The target is phiSA1p31-related protein from Streptomyces albidoflavus, and the sequence shown may be only one domain of it: MAEATKSTVVRTVTEETFTLTLSADEFQYLMELLGRQTVYDGGGACGRIYDSMTEDLRTNEVTPEPNMAVKVGDRVRILEAPGAERFHGRVGTVLSVLGSHPTDLCTCSVTVEGCGTLIWATKVGPTTYTVDGTAYDLSAEYRDTSGDVWFFTGERNGAGVPLLSCRTDDDECTGWSLIRLHDFYDTLTRV
The binder is a 63-residue miniprotein, and its starting sequence is: MEEELERLRKNLSEYAPTKSDAMEIAYRFKNYLGLDVKAYRDEDGRIVVSVKDGDREYIIRVR

A model of the two together, with the target as the first chain:
Amino acid sequence: MAEATKSTVVRTVTEETFTLTLSADEFQYLMELLGRQTVYDGGGACGRIYDSMTEDLRTNEVTPEPNMAVKVGDRVRILEAPGAERFHGRVGTVLSVLGSHPTDLCTCSVTVEGCGTLIWATKVGPTTYTVDGTAYDLSAEYRDTSGDVWFFTGERNGAGVPLLSCRTDDDECTGWSLIRLHDFYDTLTRV
Amino acid sequence: MEEELERLRKNLSEYAPTKSDAMEIAYRFKNYLGLDVKAYRDEDGRIVVSVKDGDREYIIRVR
């Protein structure tokens, strides 16, 4: 049995797993076959296998957004700024870069857009992401055609696509990829 | 269209306890059957799936 989410549970279990090696064409064929079957049988093993094969489109596998490599003048989204947490999610321009190495954490000073406040960030990210020629502002919220509002969580799926959550939900509609939302709704309108 | 709607209703009833699950099922039907389907919460907070067929709209209340 395949698990789509990597989590660590310490227990003594003996599990048999199997590996299937597929060509790209075989993978596509099997994915299409299983996907079509899920509309006839919405649960069970078919659905779990399909979910594993389409993992980069699923909400159940998330990774933290990586720190962006920056240079002076880059427009960035502030992700982590100890002592200036009120500016998390805000956009700014990199004024200086400190202690940067190819493999090291990048610390930078950022002038916050709109107010000019200078802060130190330990993690920043890009301000846009493009899907099918549509540029999405990662600092903004978007309304779907049904009226629900989505915001970027600061996480990415396994394919590096930004994830969104729905603002108004006791069910926690979390971790939907921007590509899936772009495909599912006809229009996502910036709020 | 009646067969597809009943299958969608059955899947939603059995496998969609949350809005996210309803969206996943609706996405599969949109992607694999070409249905013009949406999932959302109505003004009362109920999970709703709608299917458009030309000028007609079918409403499935999930919760």

The binder settles on a surface built from several parts of the target. One side is helical, with E32, G35, R36, T38, V39, Y40, G47, Y50 and D51. The other combines strand residues D144, D148 and W150 with loop residues S146, D171, C173 and W176, and a short helix carrying R180, D183 and F184. The site is therefore rich in acidic side chains, with greasy and aromatic patches between them. The binder meets it mainly with its second helix, residues 19 to 33. M23 lies against the target's W150, W176, F184 and Y185, while K19 pairs with D148 and R28 with D51. Helix 1 reaches the target's V39 and Y40, and the first strand runs beside F184 and Y185.

Every structure and every binding outcome described here is a computational prediction; none has been measured in an experiment.

The first candidate combines two substitutions, N11Q in helix 1 and I47L in strand 2. The side chain of N11 hydrogen-bonds to the target backbone at V39 and G42, while I47 has no lasting contact with the target. Versus the starting design, the double variant is probably the stronger binder. Q11 now hydrogen-bonds to the backbone of T38 and V39, and L47 still touches nothing steadily. Glutamine's longer side chain may suit this stretch of backbone better, though the pair was not separated. Both substitutions enter the working design.

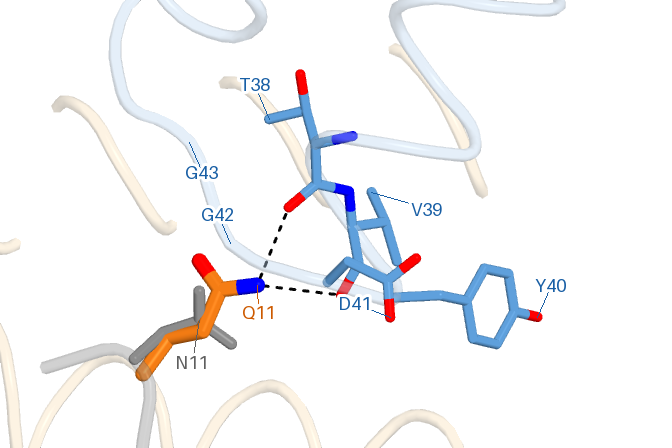
Close-up of N11Q near the target's T38, V39 and G42, with the old side chain in gray, the new one in orange and the target's residues in blue. Here and below, any dashes link polar atoms that lie close in one sampled model; the description keeps to bonds found in a majority of the models.

The second candidate pairs R7L in helix 1 with E24K in helix 2. R7 lies on the target's Y40 and hydrogen-bonds to its backbone; E24 rests against W176, with the acidic D51 in the same neighborhood. With R7L and E24K on the binder, predicted binding goes up relative to the working design. L7 keeps its packing on Y40 but gives up the hydrogen bond, and K24 still lies on W176. Replacing a negative charge with a positive one on an acidic surface is a plausible contributor, but this candidate cannot divide the credit. Both substitutions are kept.

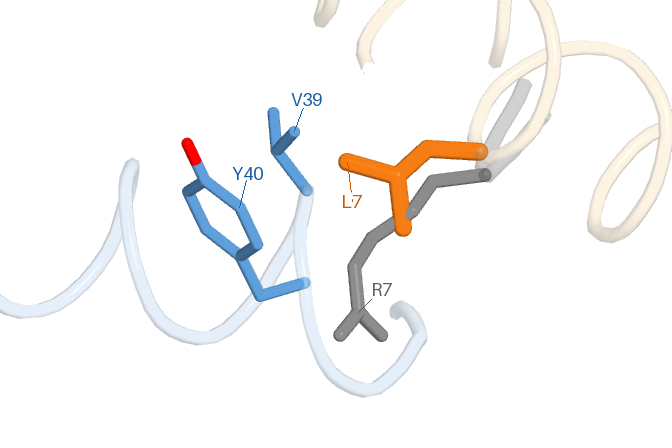
Close-up of R7L beside the target's V39 and Y40.

Next comes R28H, in the middle of helix 2. R28 forms a salt bridge with the target's D51 and also packs against T38 and G47. The substitution is predicted to lower affinity, and by a large amount. The modelled placement of this variant is too uncertain for its new contacts to be read. A likely reason is that histidine is shorter than arginine and usually carries little positive charge, making it a poor partner for D51. R28 stays.

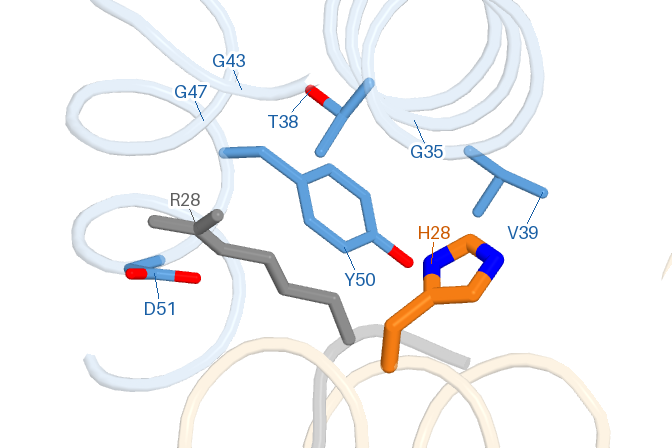
Close-up of R28H laid onto the earlier design's pose, near the target's T38, G47 and D51.

A39M changes a small residue in strand 1. A39 packs on the target's F184, and its backbone hydrogen-bonds to Y185. A39M is predicted to improve binding. M39 still covers F184, while its backbone now hydrogen-bonds to T145 instead. Nearby, R41 gains a salt bridge with D148 and contact with S146. Methionine's longer, flexible, nonpolar side chain probably offers F184 more surface than alanine can. M39 joins the working design.

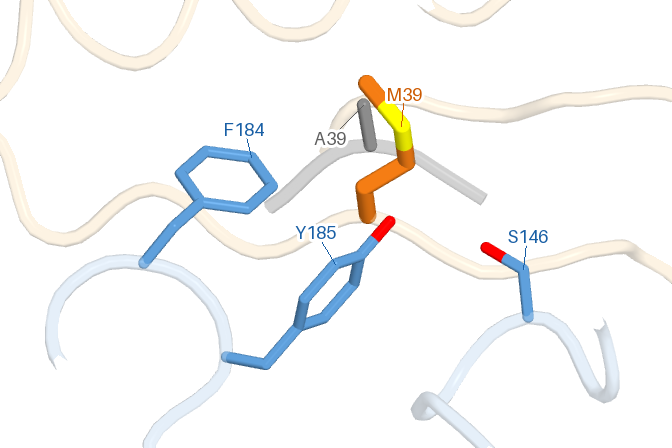
Close-up of A39M with the target's S146, F184 and Y185.

One residue earlier in the same strand, K38Y replaces a lysine that at this stage only brushes the target's D186. Owing to K38Y, the complex is expected to weaken. Y38 packs on T145 instead, and the binder's Y27 loses its hydrogen bond to D183. The new aromatic contact does not seem to make up for removing a positive charge from beside an acidic residue. K38 is retained.

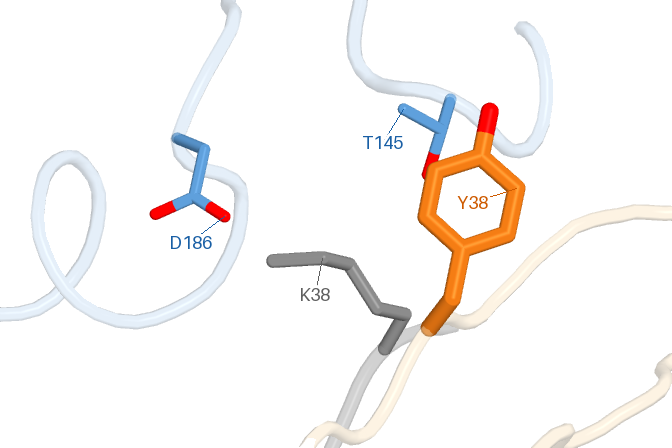
Close-up of K38Y with the target's T145 and D186.

Y27Q lies in helix 2. Y27 packs on the target's R180, D183 and F184 and hydrogen-bonds to D183. Binding after Y27Q is predicted to be better than that of the working design. Q27 gives up the contact with D183 but hydrogen-bonds to both the backbone and the side chain of R180, and it still touches F184. The amide group, polar and compact, probably suits R180 better than a tyrosine ring does. Q27 is carried forward.

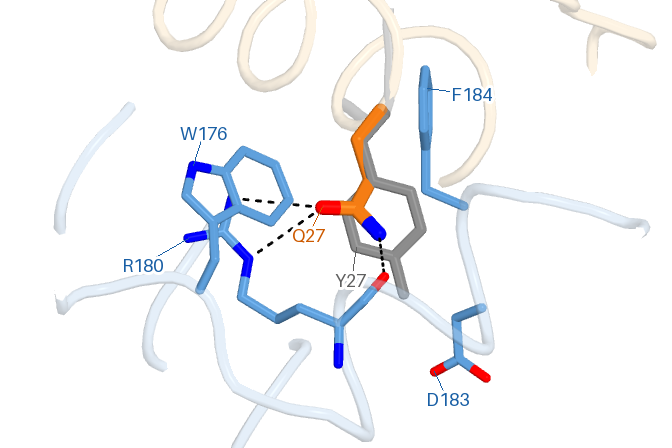
Close-up of Y27Q among the target's R180, D183 and F184.

The following candidate changes two neighbors near the end of helix 2, Y32D and L33F. Y32 is one of the busiest residues in the interface: it packs among the target's E32, G35, R36, V39 and Y50, hydrogen-bonds to E32, and makes a backbone hydrogen bond to Y50. L33 packs on V39. Versus the working design, this variant is probably the weaker binder, by a wide margin. D32 keeps only a hydrogen bond to Y50, and F33 has no steady contact. Losing the large aromatic surface of Y32, and placing a negative charge near the target's E32, likely hurts, although the share due to L33F is unknown. Neither change is kept.

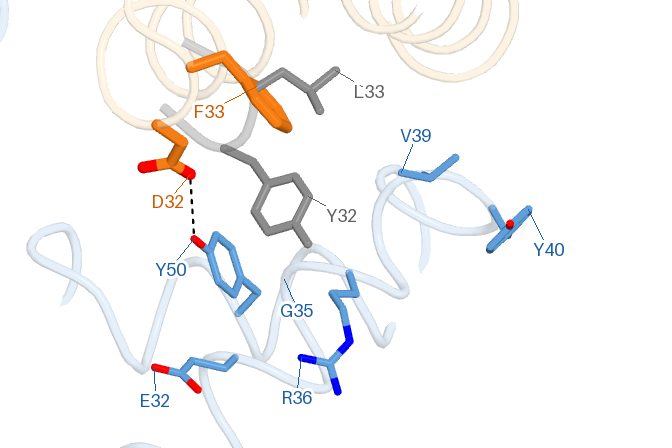
Close-up of Y32D and L33F near the target's E32, R36, V39 and Y50.

R41I returns to strand 1, where R41 packs on the target's S146 and forms a salt bridge with D148. With R41I, binding is predicted to fall far below that of the working design. I41 still rests on S146, but a hydrocarbon side chain cannot pair with D148, and the lost charge is the likeliest cause. The binder's S20 also loses its hydrogen bond to W176. R41 remains.

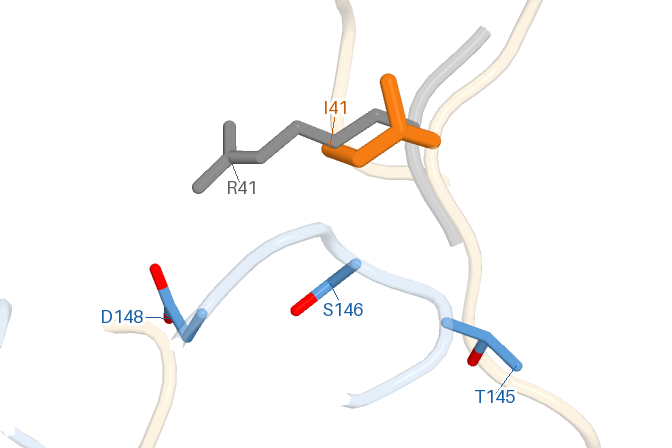
Close-up of R41I with the target's S146 and D148.

S20N and Q27Y come together in helix 2. S20 packs on the target's C173 and hydrogen-bonds to W176, while Q27 holds R180 through its hydrogen bonds and touches F184. The pair is predicted to lower affinity. N20 keeps both of the serine's contacts and adds a backbone hydrogen bond to D171. Y27 still packs on R180 and F184 but forms no hydrogen bond there. That loss is the more likely problem, in line with the earlier gain from Y27Q, though S20N was not tested alone. The working design is unchanged.

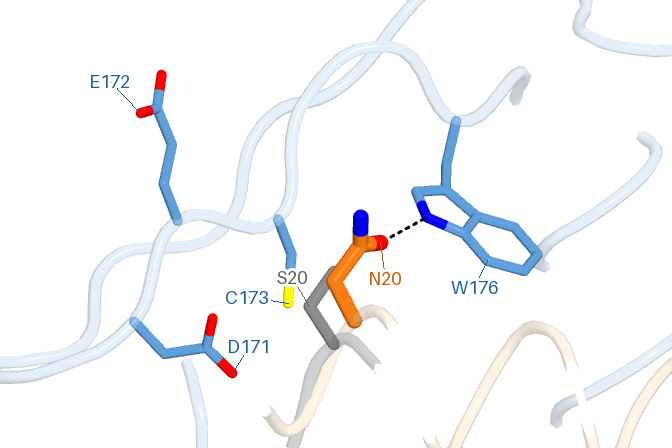
Close-up of S20N near the target's D171, C173 and W176.

K24E puts the original glutamate back at position 24, where K24 lies against the target's W176. On its own, K24E is predicted to weaken binding. E24 forms a salt bridge with R180 but also sits close to D51, a like charge, and Q27 loses its hydrogen bond to the side chain of R180. Repulsion from D51 may outweigh the new pairing. The result also suggests that E24K contributed to the earlier paired gain, while leaving the part played by R7L open. K24 stays.

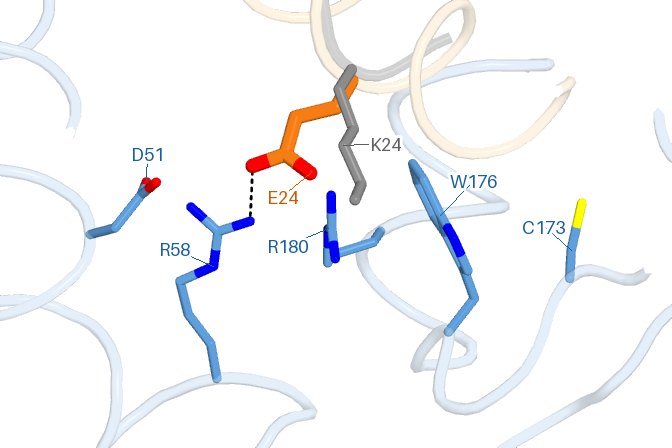
Close-up of K24E with the target's D51, W176 and R180.

A26F and L33F enlarge two helix 2 residues at once. A26 packs on the target's F184, and L33 on V39. Owing to these substitutions, the complex is expected to weaken greatly. F26 finds no steady contact, whereas F33 still packs on V39. The space that suits alanine may be too small for a phenylalanine ring, but the two effects cannot be separated. Both original residues remain.

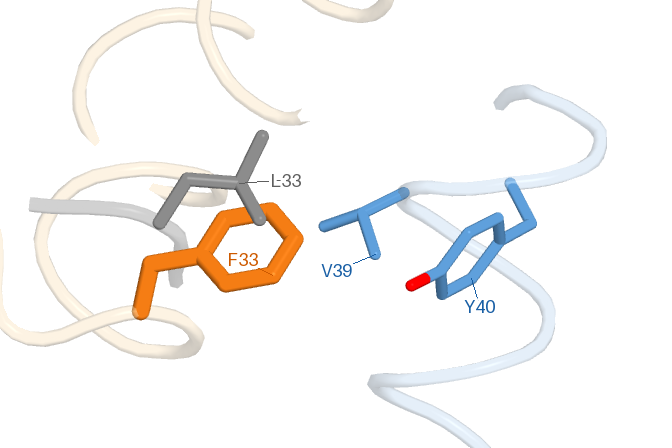
Close-up of L33F beside the target's V39 and Y40.

R28E is joined by L47F in the next candidate. R28 pairs with the target's D51 and packs around T38, G47 and Y50, while L47 scarcely meets S146. Binding after these two changes is predicted to be far worse than that of the working design. F47 gains packing on S146, but E28 places a negative charge close to D51, turning attraction into repulsion. That is the probable main fault, though L47F was never isolated. Neither change is adopted.

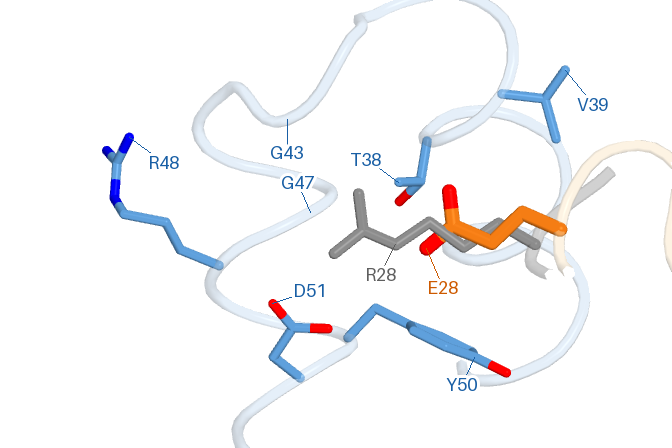
Close-up of R28E near the target's T38, G47, Y50 and D51.

N31L and R41H fall on helix 2 and strand 1. N31 packs on the target's Y50; R41 contacts S146 and pairs with D148. Versus the working design, this variant is probably the weaker binder by a large margin. L31 hardly reaches Y50. H41 hydrogen-bonds to the backbone of S146 but no longer pairs with D148, and that missing salt bridge is a likely cause, as it was with isoleucine. How much N31L adds is unclear. The working design stands.

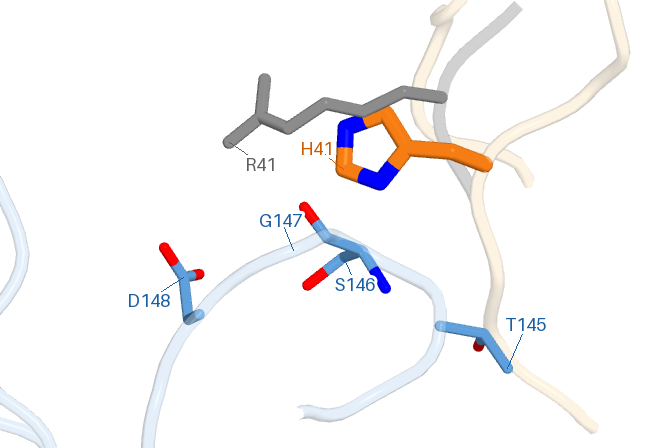
Close-up of R41H with the target's S146 and D148.

N31W tests the same helix position alone, again replacing an asparagine that packs on the target's Y50. With N31W, binding is predicted to go down relative to the working design. W31 has no steady contact with the target, and R28 loses its packing on G47 and D51. The bulky ring probably does not fit where the smaller asparagine does. N31 is kept.

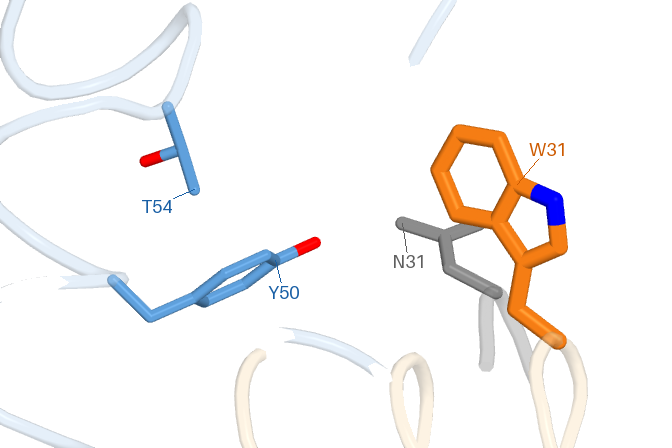
Close-up of N31W near the target's Y50 and T54.

F29I and M39L exchange one nonpolar residue for another at two places. F29 packs on the target's V39; M39 packs on F184 and makes a backbone hydrogen bond to T145. Together they are predicted to lower affinity severely. Yet I29 still packs on V39, and L39 keeps both of the methionine's contacts. The losses lie elsewhere, including S20's hydrogen bond to W176 and Q27's to the backbone of R180. The contacts at the changed positions do not explain so large a drop. F29 and M39 remain.

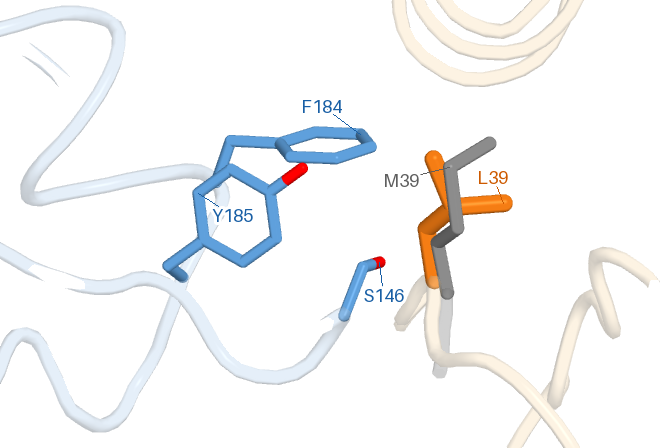
Close-up of M39L with the target's S146, F184 and Y185.

K24Y revisits the lysine lying on the target's W176. K24Y is predicted to have essentially no effect on binding. Y24 packs on D51, W176 and R180, while K30 loses a hydrogen bond to the backbone of D183. The broader aromatic contact may simply offset what is lost. With no predicted gain, the working design keeps K24.

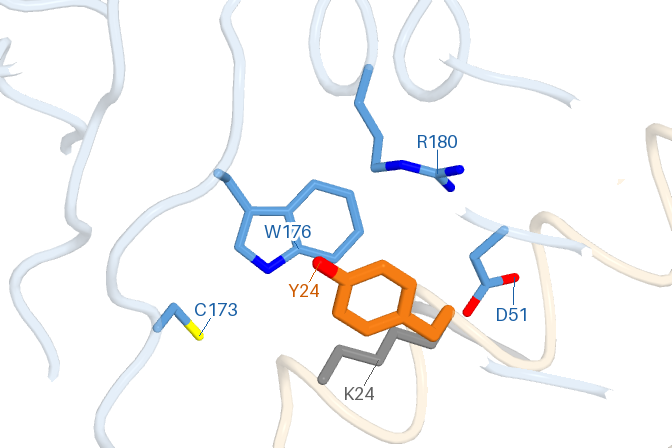
Close-up of K24Y among the target's D51, W176 and R180.

R41Q replaces the arginine that packs on the target's S146 and pairs with D148. Owing to R41Q, the complex is expected to weaken greatly. Q41 still touches S146, but its neutral amide cannot form the salt bridge, which is the likely reason. R28 also loses its packing on G47, Y50 and D51, even as K24 gains a salt bridge with E55. R41 stays.

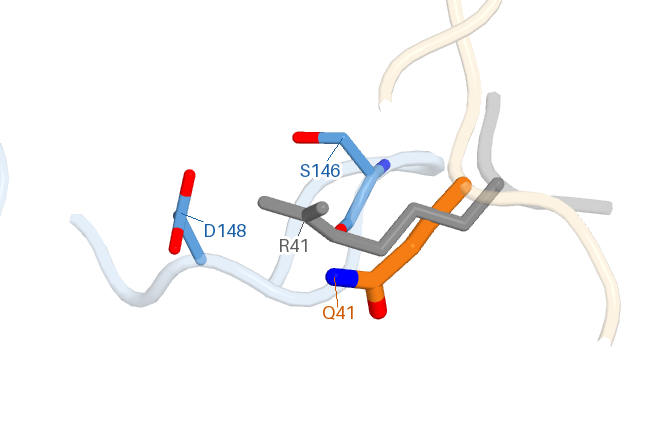
Close-up of R41Q with the target's S146 and D148.

The best design overall is thus the one carrying R7L, N11Q, E24K, Y27Q, A39M and I47L, and it is predicted to bind far better than the starting design. Its sequence is: MEEELELLRKQLSEYAPTKSDAMKIAQRFKNYLGLDVKMYRDEDGRLVVSVKDGDREYIIRVR

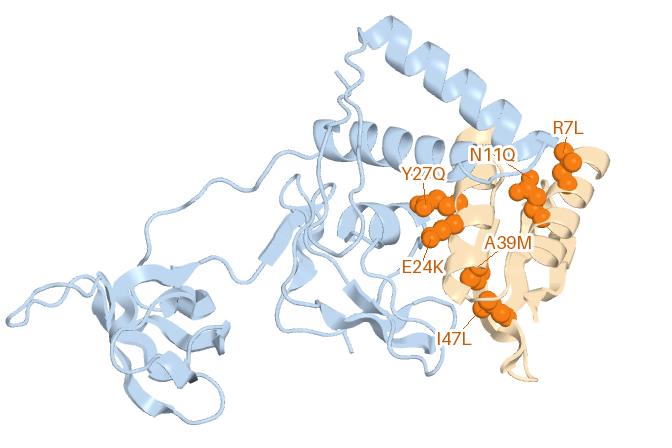
The whole final complex, with the target in pale blue, the binder in pale orange and the side chains that differ from the start shown as orange spheres.

What the predictions favor against this target is, first, positive charge set opposite its acidic residues. R28 facing D51 and R41 facing D148 are the clearest cases: every replacement tried at either position is predicted to be much worse, including those that kept or gained other contacts. K38 near D186 follows the same pattern more mildly. Position 24 accepts lysine or tyrosine against W176 about equally, but glutamate, close to D51, is disfavored.

The second need is for side chains matched to their surroundings. Position 27 favors glutamine, which can hydrogen-bond to R180, over tyrosine. Position 39 favors methionine over alanine on F184; leucine looks poor there, but only in company with F29I. Asparagine is preferred at position 31, beneath Y50, where tryptophan loses contact. A26, Y32 and L33 are best left alone, with the caution that they were changed only in pairs. Q11, reaching the backbone of T38 and V39, and L7, on the target's Y40, belong to favorable pairs, so their separate worth is unproven. M23, in its aromatic pocket, and K19, beside D144 and D148, were never varied, but their contacts fit the same scheme. The changes to avoid are acidic residues near D51, neutral replacements for the key arginines, and added bulk that finds nothing to touch.